Engineer: What is the target?

Analyst: It is a GIY-YIG nuclease family protein from Spongiibacteraceae, possibly just one domain of it.

Engineer: And the site?

Analyst: It combines a hydrophobic patch, the target's Leu42, Phe43 and Ile46, with many basic residues, including Arg19, Arg45, Lys72, Lys73 and Arg76. All structures and outcomes here are computed, and none is confirmed by experiment.

Engineer: The target's sequence is MTTDTRPWWVYVLLCRDGRTYTGMALNVEARYEAHLSGRGSLFTRINKPVCIVGARQFNTRTEAHREELALKKAGRYWVRRWCRTNPYTQLSSS

The starting design, an 82-residue minibinder, is GLPKIKFYDKNGNLTAELTPREVIDVLLKEPPSHNQQYTAKEFKRLRDHIWENIKDYLSKDEAKRIEKKFDETEKLLEEMEQ

Folding the sequences together gives this model.
Amino acid sequence: MTTDTRPWWVYVLLCRDGRTYTGMALNVEARYEAHLSGRGSLFTRINKPVCIVGARQFNTRTEAHREELALKKAGRYWVRRWCRTNPYTQLSSS
Amino acid sequence: GLPKIKFYDKNGNLTAELTPREVIDVLLKEPPSHNQQYTAKEFKRLRDHIWENIKDYLSKDEAKRIEKKFDETEKLLEEMEQ
Repeated sequence: MTTDTRPWWVYVLLCRDGRTYTGMALNVEARYEAHLSGRGSLFTRINKPVCIVGARQFNTRTEAHREELALKKAGRYWVRRWCRTNPYTQLSSS
Repeated sequence: GLPKIKFYDKNGNLTAELTPREVIDVLLKEPPSHNQQYTAKEFKRLRDHIWENIKDYLSKDEAKRIEKKFDETEKLLEEMEQ
């Protein structure tokens, strides 16, 4: 039984034209900054991200990867519902 | 300057201008399944646009790898829309 128990996140970015981008990372904020600086993905270079709209932590990398693939295959409506269920609220005001 | 590939959002607004090399380098790094926000038809238009603008800059190996990624993504999108 192989597991990676590091705190992998699946995250969703909202982009300028209303499309979303799905990825996974150990540090969502650092990965978002990479996208903003053009080091992330062709899609986020041609359709700049506006904000992180959803994120969910998984117990294993395998579980995170499975969810990432499911979101990447999903239509816009399903992805938006996922983000409403898993809103990005990780920034602390304190 | 060097020719750049122009990209537009769904409303027709210019959102990016990239050189062929910039596009090729990103595509070689990206997993083929990043296109979940496109319909198969939209993706086909995007891949055709990209391909016409990068094909003359590709090695044989790069062309095969990128074509494989495009084909896999397009097929997946078509299957999801059934």

Replacements are always in the binder, and the parent is the best design so far. How do you rate Glu30→Gln?

Analyst: Most likely neutral for predicted binding, so the parent stays. Loop residue Glu30 rests against the target's Ser41. The mutant has no reliable pose, so what the uncharged amide touches is unknown.

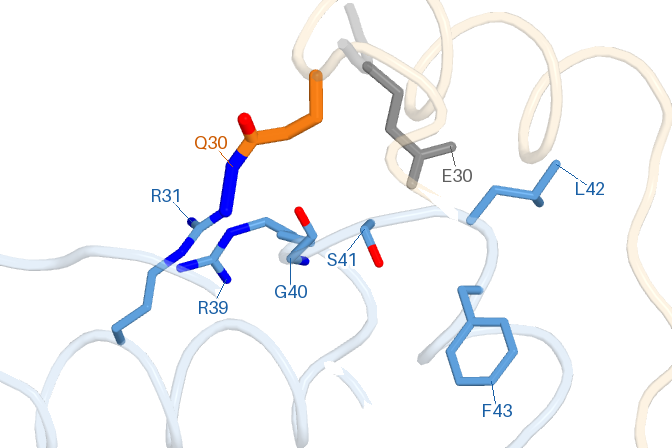
Glu30→Gln near the target's Ser41, with the old side chain gray, the new one orange and target residues blue. Only one of the repeated predictions is pictured each time, with dashes for its possible hydrogen bonds; some don't hold up in repeat predictions, and the text doesn't count them.

Engineer: Does Val26→Leu/Glu30→Asp undermine what the parent does well?

Analyst: No, it gives a large predicted gain and becomes the parent. In the first helix, Leu26 keeps valine's contact with the target's Leu42 but leaves Ser41. The shorter Asp30 still lies against Ser41 and now hydrogen-bonds to it and to the target's Tyr21. The binder's Lys29 gains a hydrogen bond to the target's Arg39 backbone, while its Ala16 loses the target's Ile46 and its Glu22 loses a salt bridge to Arg45. The new hydrogen bonds may outweigh those losses, though neither replacement can take sole credit.

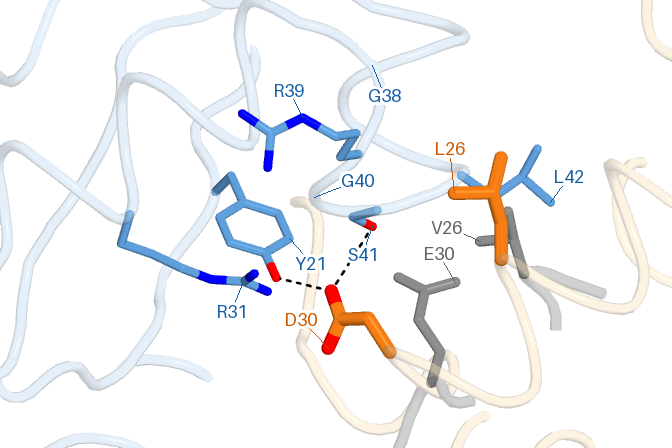
Val26→Leu/Glu30→Asp with the target's Tyr21, Ser41 and Leu42.

Engineer: Is Phe7→Ala/Gln37→Lys a stronger or weaker binder than the parent?

Analyst: Far weaker in the prediction, with no trustworthy pose. Phe7, on the first strand, covers the target's Leu42 and Ile46, while loop residue Gln37 lies against its Arg19 and Thr20. Losing the ring or bringing a positive charge near Arg19 could each be responsible.

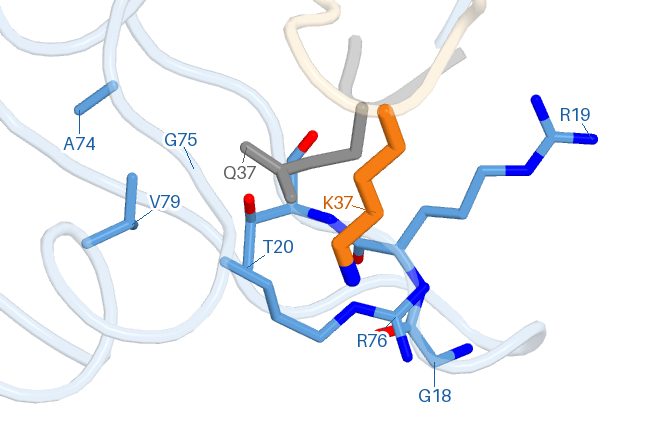
Gln37→Lys near the target's Arg19 and Thr20.

Engineer: Is binding diminished in Leu18→Val/Leu26→Tyr?

Analyst: No, predicted binding is about level, and the parent stays. Val18, on the second strand, meets the target's Arg45 as leucine does. Tyr26 keeps the target's Leu42, reaches Ser41 and Arg45, and hydrogen-bonds to Arg45 and the Gly38 backbone, but the binder's Asp30 stops packing against Ser41. Extra contacts need not bring a net gain.

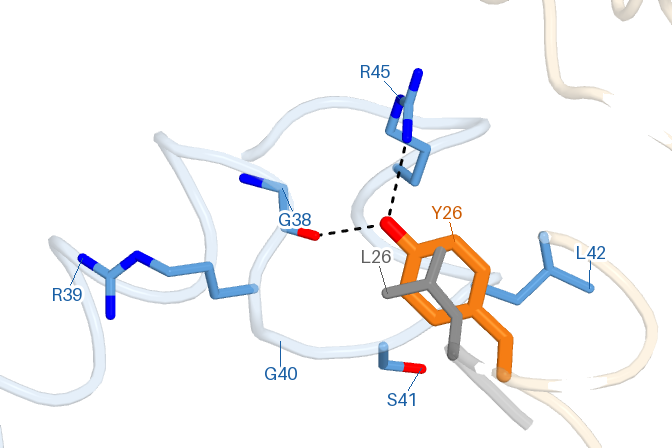
Leu26→Tyr with the target's Gly38, Ser41, Leu42 and Arg45.

Engineer: Is Ser33→Glu/Leu46→Ile harmful or helpful to the complex?

Analyst: Harmful, the prediction says. Loop residue Ser33 only grazes the target's Lys72; glutamate lies against the target's Tyr21 but close to its Glu68. In the second helix, Leu46 contacts the target's Phe43 and Ile46, whereas isoleucine just brushes Phe43. Charge repulsion and looser packing are both plausible costs.

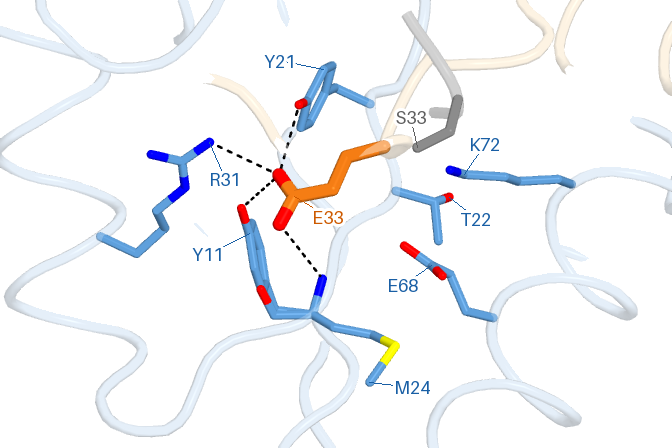
Ser33→Glu near the target's Tyr21, Glu68 and Lys72, with the old binder laid onto the new pose.

Engineer: How would you rate Gln37→Phe?

Analyst: Most likely harmful to predicted binding. Gln37 lies against the target's Arg19 and Thr20, with a backbone hydrogen bond to Arg19. Phenylalanine gives these up and only skims the target's Arg19 and Arg76, so the ring apparently offers little in return in this parent.

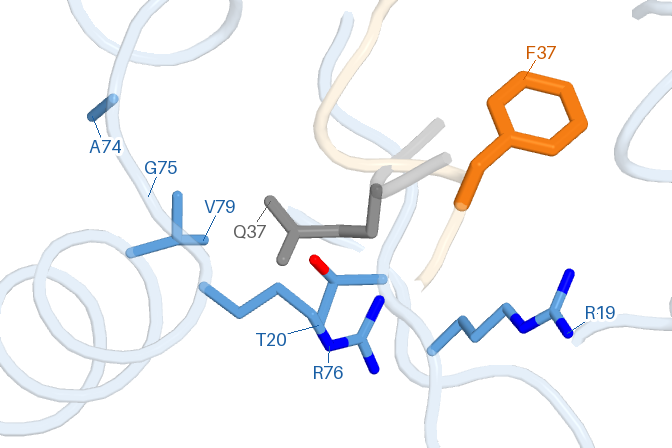
Gln37→Phe with the target's Arg19, Thr20 and Arg76.

Engineer: Does Asp30→Thr undermine the parent?

Analyst: Yes, predicted binding falls. Threonine loses the hydrogen bonds to the target's Tyr21 and Ser41 and hardly reaches Ser41, and the binder's Pro32 leaves the target's Phe43. A hydroxyl seems a poor substitute for a carboxylate accepting those bonds.

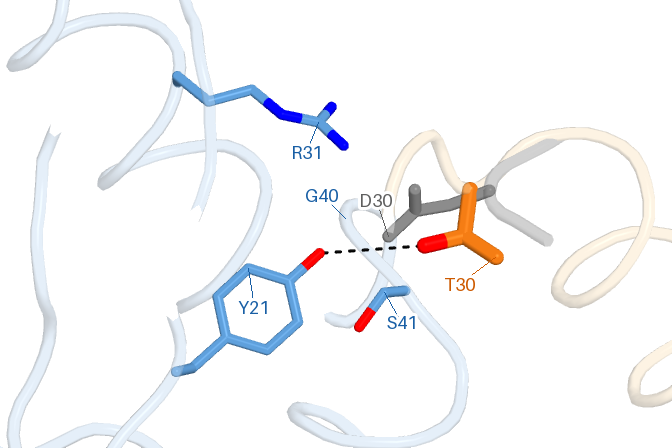
Asp30→Thr with the target's Tyr21 and Ser41.

Engineer: Is His34→Ala/Glu42→Arg/Leu46→Gln/Leu76→Val stronger or weaker?

Analyst: Stronger, as modelled, and it becomes the parent. Loop residue His34 contacts the target's Tyr21, Glu68 and Lys72; alanine instead makes a backbone-to-backbone hydrogen bond with Lys72. The binder's Asp30 gains a salt bridge to that lysine and packs against Tyr21, perhaps using space the histidine vacates, and its Ala16 regains the target's Ile46. In the third helix, Val76 keeps leucine's contact with the target's Lys73.

There are losses too. The binder's Arg42 and Gln46 make no lasting contact, giving up the salt bridge to the target's Arg19 and the packing on its hydrophobic patch. The binder's Pro32 and Met80 also leave the target's Phe43 and Lys73, respectively. No single replacement can be credited.

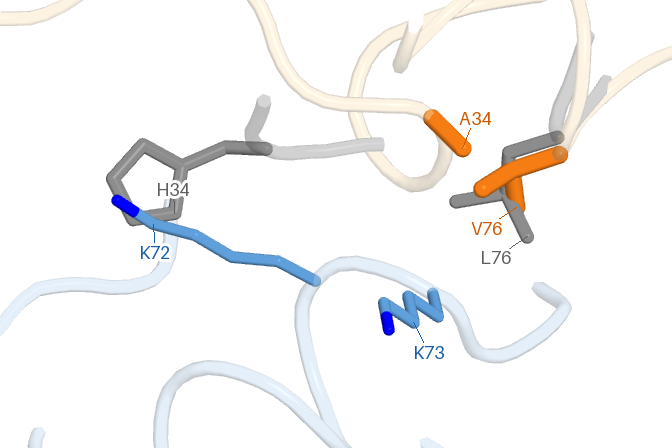
His34→Ala/Leu76→Val with the target's Lys72 and Lys73, the old binder laid onto the new pose.

Engineer: Does Glu17→Asp/Leu18→Phe diminish binding?

Analyst: Yes, sharply in the prediction, and no dependable pose emerges. On the parent's second strand, Glu17 grazes the target's Arg45 and Leu18 leans on it. The ring may be too bulky, though the shorter acid could also matter.

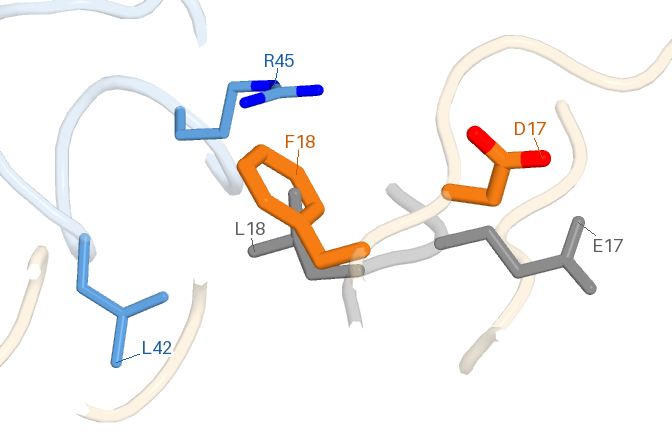
Glu17→Asp/Leu18→Phe near the target's Leu42 and Arg45, with the mutant laid onto the parent's pose.

Engineer: Is Leu18→Val on its own harmful or helpful?

Analyst: It is predicted to help, and it is carried forward. Both side chains lie against the target's Arg45, so the contacts don't explain the gain. Valine's preference for strands may contribute, although the mutant pairing it with Tyr26 in an earlier parent shows no net benefit.

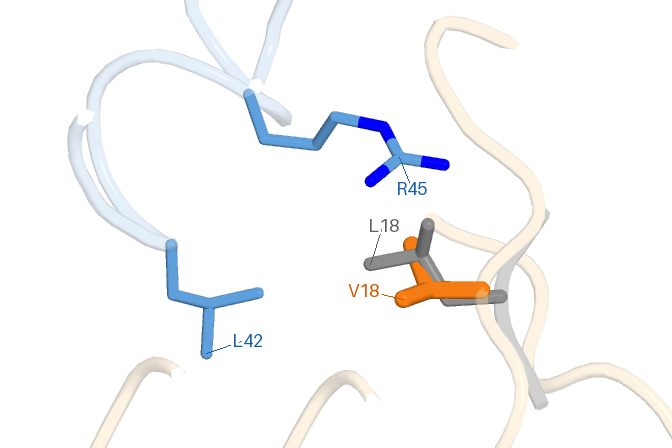
Leu18→Val with the target's Leu42 and Arg45.

Engineer: What is your rating of Val18→Ile/Leu76→Ile, which on this parent means Val18→Ile/Val76→Ile?

Analyst: Neutral for predicted binding, most likely, so both valines stay. The isoleucines keep the contacts with the target's Arg45 and Lys73, respectively, while the binder's Phe7 slips off the target's Leu42. Slightly larger branched side chains seem tolerated.

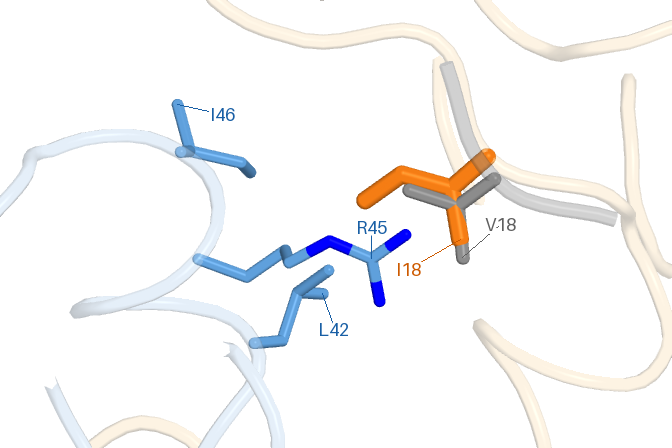
Val18→Ile with the target's Leu42, Arg45 and Ile46.

Engineer: Does Gln37→Phe/Thr39→Lys undermine the parent?

Analyst: No, it builds on it in the prediction and becomes the parent. Here Gln37 only skims the target's Arg19 and Arg76, so phenylalanine, which brushes Arg19, has less to forfeit than before. Neither threonine nor lysine at loop position 39 holds a contact. The binder's Arg42 now forms a salt bridge with the target's Asp17 and lies against its Arg19 despite the like charge, while Phe7 loses the target's Leu42. The benefit may be indirect, and I can't assign it to either replacement.

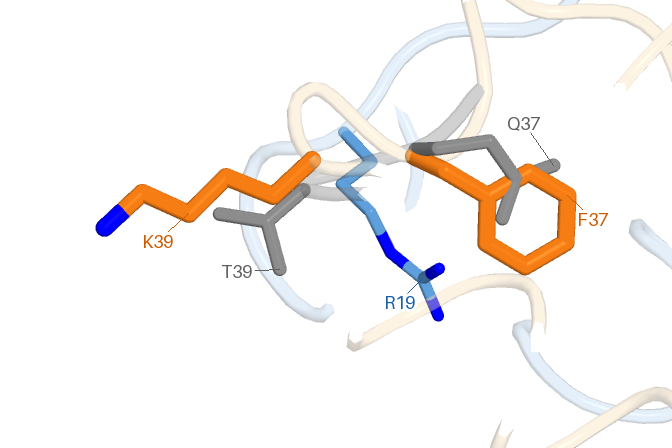
Gln37→Phe/Thr39→Lys near the target's Arg19.

Engineer: Is Tyr38→Glu/Arg42→Glu the stronger or the weaker binder?

Analyst: Much weaker, as computed, and its pose is uncertain. It removes the loop tyrosine that rests on the target's Arg76 and reverses the charge paired with the target's Asp17. Earlier parents carry Glu42 bridged to the target's Arg19, so any penalty for that acid probably depends on its surroundings.

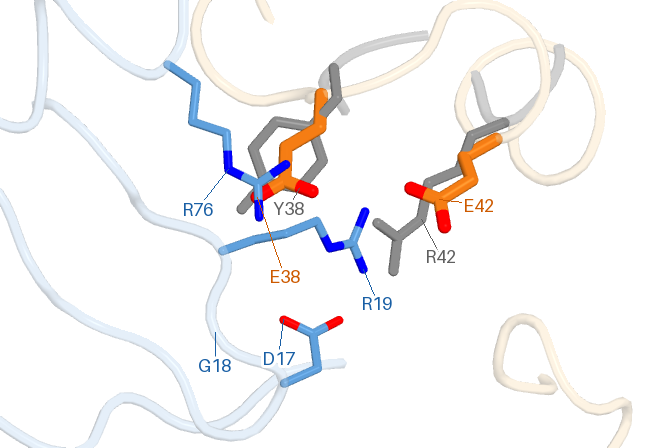
Tyr38→Glu/Arg42→Glu near the target's Asp17, Arg19 and Arg76, with the mutant laid onto the parent's pose.

Engineer: Is binding diminished in Lys29→Glu/Asp30→Glu/Ala34→Val/Arg42→Leu?

Analyst: Yes, the predicted drop is large. Glu29 relieves a like-charge approach to the target's Arg31 but loses the hydrogen bond to its Arg39 backbone. Glu30 keeps aspartate's contacts and adds a salt bridge to Arg31, yet nears the target's Glu68. Val34 trades the backbone bond with the target's Lys72 for packing on Lys72 and Lys73. The binder's Leu42 loses the target's Asp17 and Arg19, and its Ala16 and Met80 leave the target's Arg45 and Ala74. The lost polar bonds may matter, but the causes can't be separated.

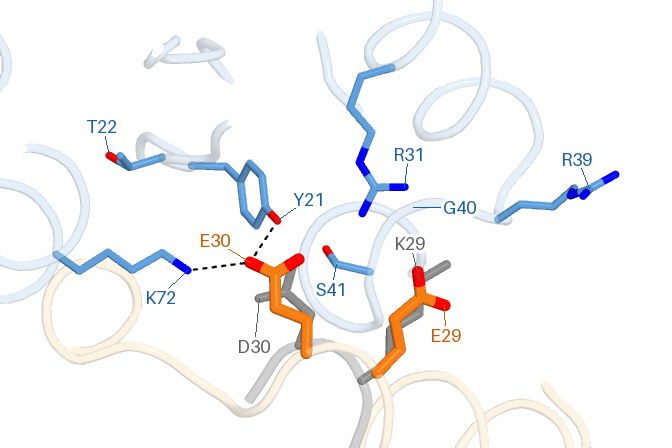
Lys29→Glu/Asp30→Glu with the target's Tyr21, Arg31, Arg39, Ser41 and Lys72.

Engineer: Does Glu67→Lys/Glu79→Lys harm or help?

Analyst: Neither; the predicted effect is roughly neutral, and the parent stays. These third-helix positions have no persistent target contact before or after, which probably explains why reversing their charges matters little.

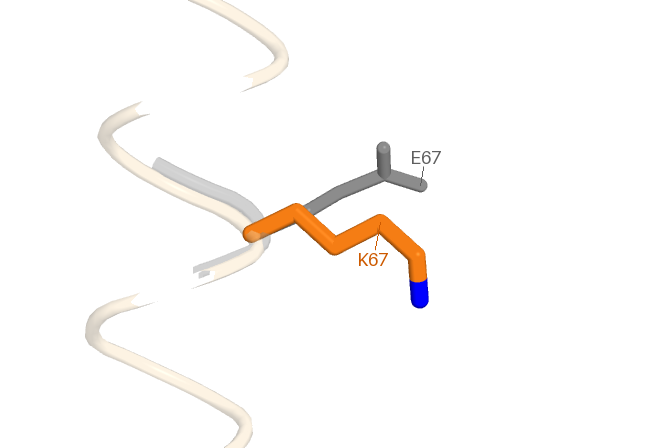
Glu67→Lys, with no target residue close enough to draw.

Engineer: How do you rate Glu22→Asp?

Analyst: Most likely very harmful to predicted binding. Glu22, in the first helix, just reaches the target's Arg45, and aspartate falls short. The binder's Met80 also loses the target's Lys73 and Ala74, while its Ala16 gains Ile46. So faint a contact hardly explains the drop; aspartate's poorer fit to helices or a shifted pose may contribute.

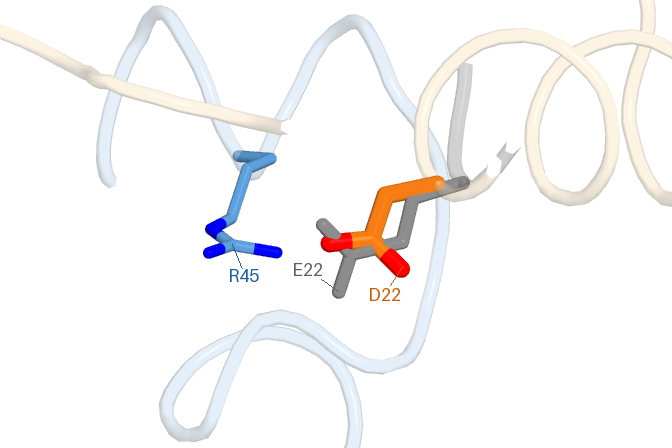
Glu22→Asp near the target's Arg45.

Engineer: Does Ile5→Val/Thr73→Val undermine the parent?

Analyst: No, it keeps pace in the prediction and is not adopted. These positions, in the first strand and third helix, make no sustained target contact either way. The binder's Phe7 regains the target's Leu42 without evident benefit.

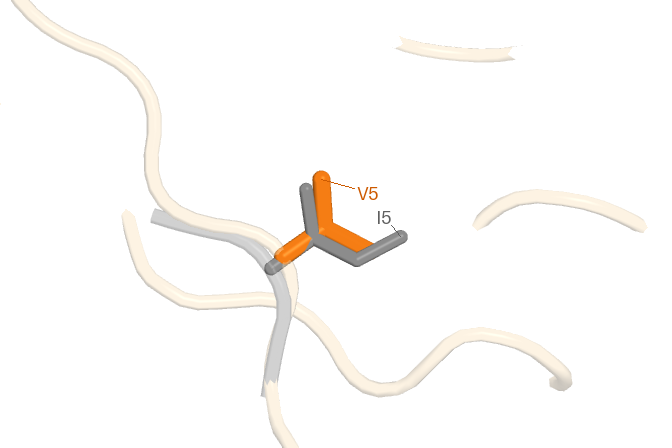
Ile5→Val, with no target residue near enough to show.

Engineer: Which design is best overall?

Analyst: The one carrying Leu18→Val/Val26→Leu/Glu30→Asp/His34→Ala/Gln37→Phe/Thr39→Lys/Glu42→Arg/Leu46→Gln/Leu76→Val. It is predicted to bind far better than the start, with a confidently modelled interface.

Its sequence is GLPKIKFYDKNGNLTAEVTPREVIDLLLKDPPSANQFYKAKRFKRQRDHIWENIKDYLSKDEAKRIEKKFDETEKVLEEMEQ

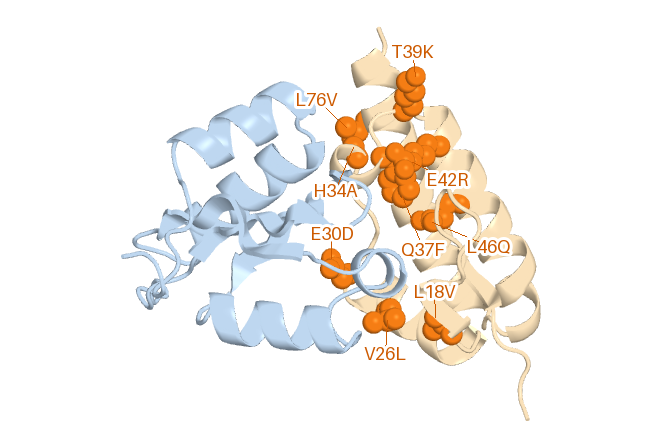
The final complex, with the target pale blue, the binder pale orange and side chains that differ from the start as orange spheres.

Engineer: So what does this target want from a binder?

Analyst: The predictions favor hydrophobic cover for its exposed patch: the binder's Phe7 on the target's Ile46, and Val23, Leu26 and Leu27 on its Leu42. A compact branched residue at binder position 18 suits the target's Arg45, and Val76 and Met80 rest on its Lys73.

They also favor well-placed polar groups. The binder's Asp30 engages the target's Tyr21, Ser41 and Lys72. Its small Ala34 and neighboring Asn35 hydrogen-bond to the Lys72 backbone, with Asn35 also bonding to the target's Thr22 and Leu71. The binder's Lys29 reaches the target's Arg39 backbone, its Tyr38 covers the target's Arg76, and its Arg42 pairs with the target's Asp17.

In the binder, they argue against threonine at 30 and shortening Glu22. Less certainly, since these come with other replacements, they disfavor losing the rings at 7 and 38, a bulky ring at 18, and acids near the target's Glu68 or Asp17. Phenylalanine at 37 depends on context, so a replacement is best judged within its own parent.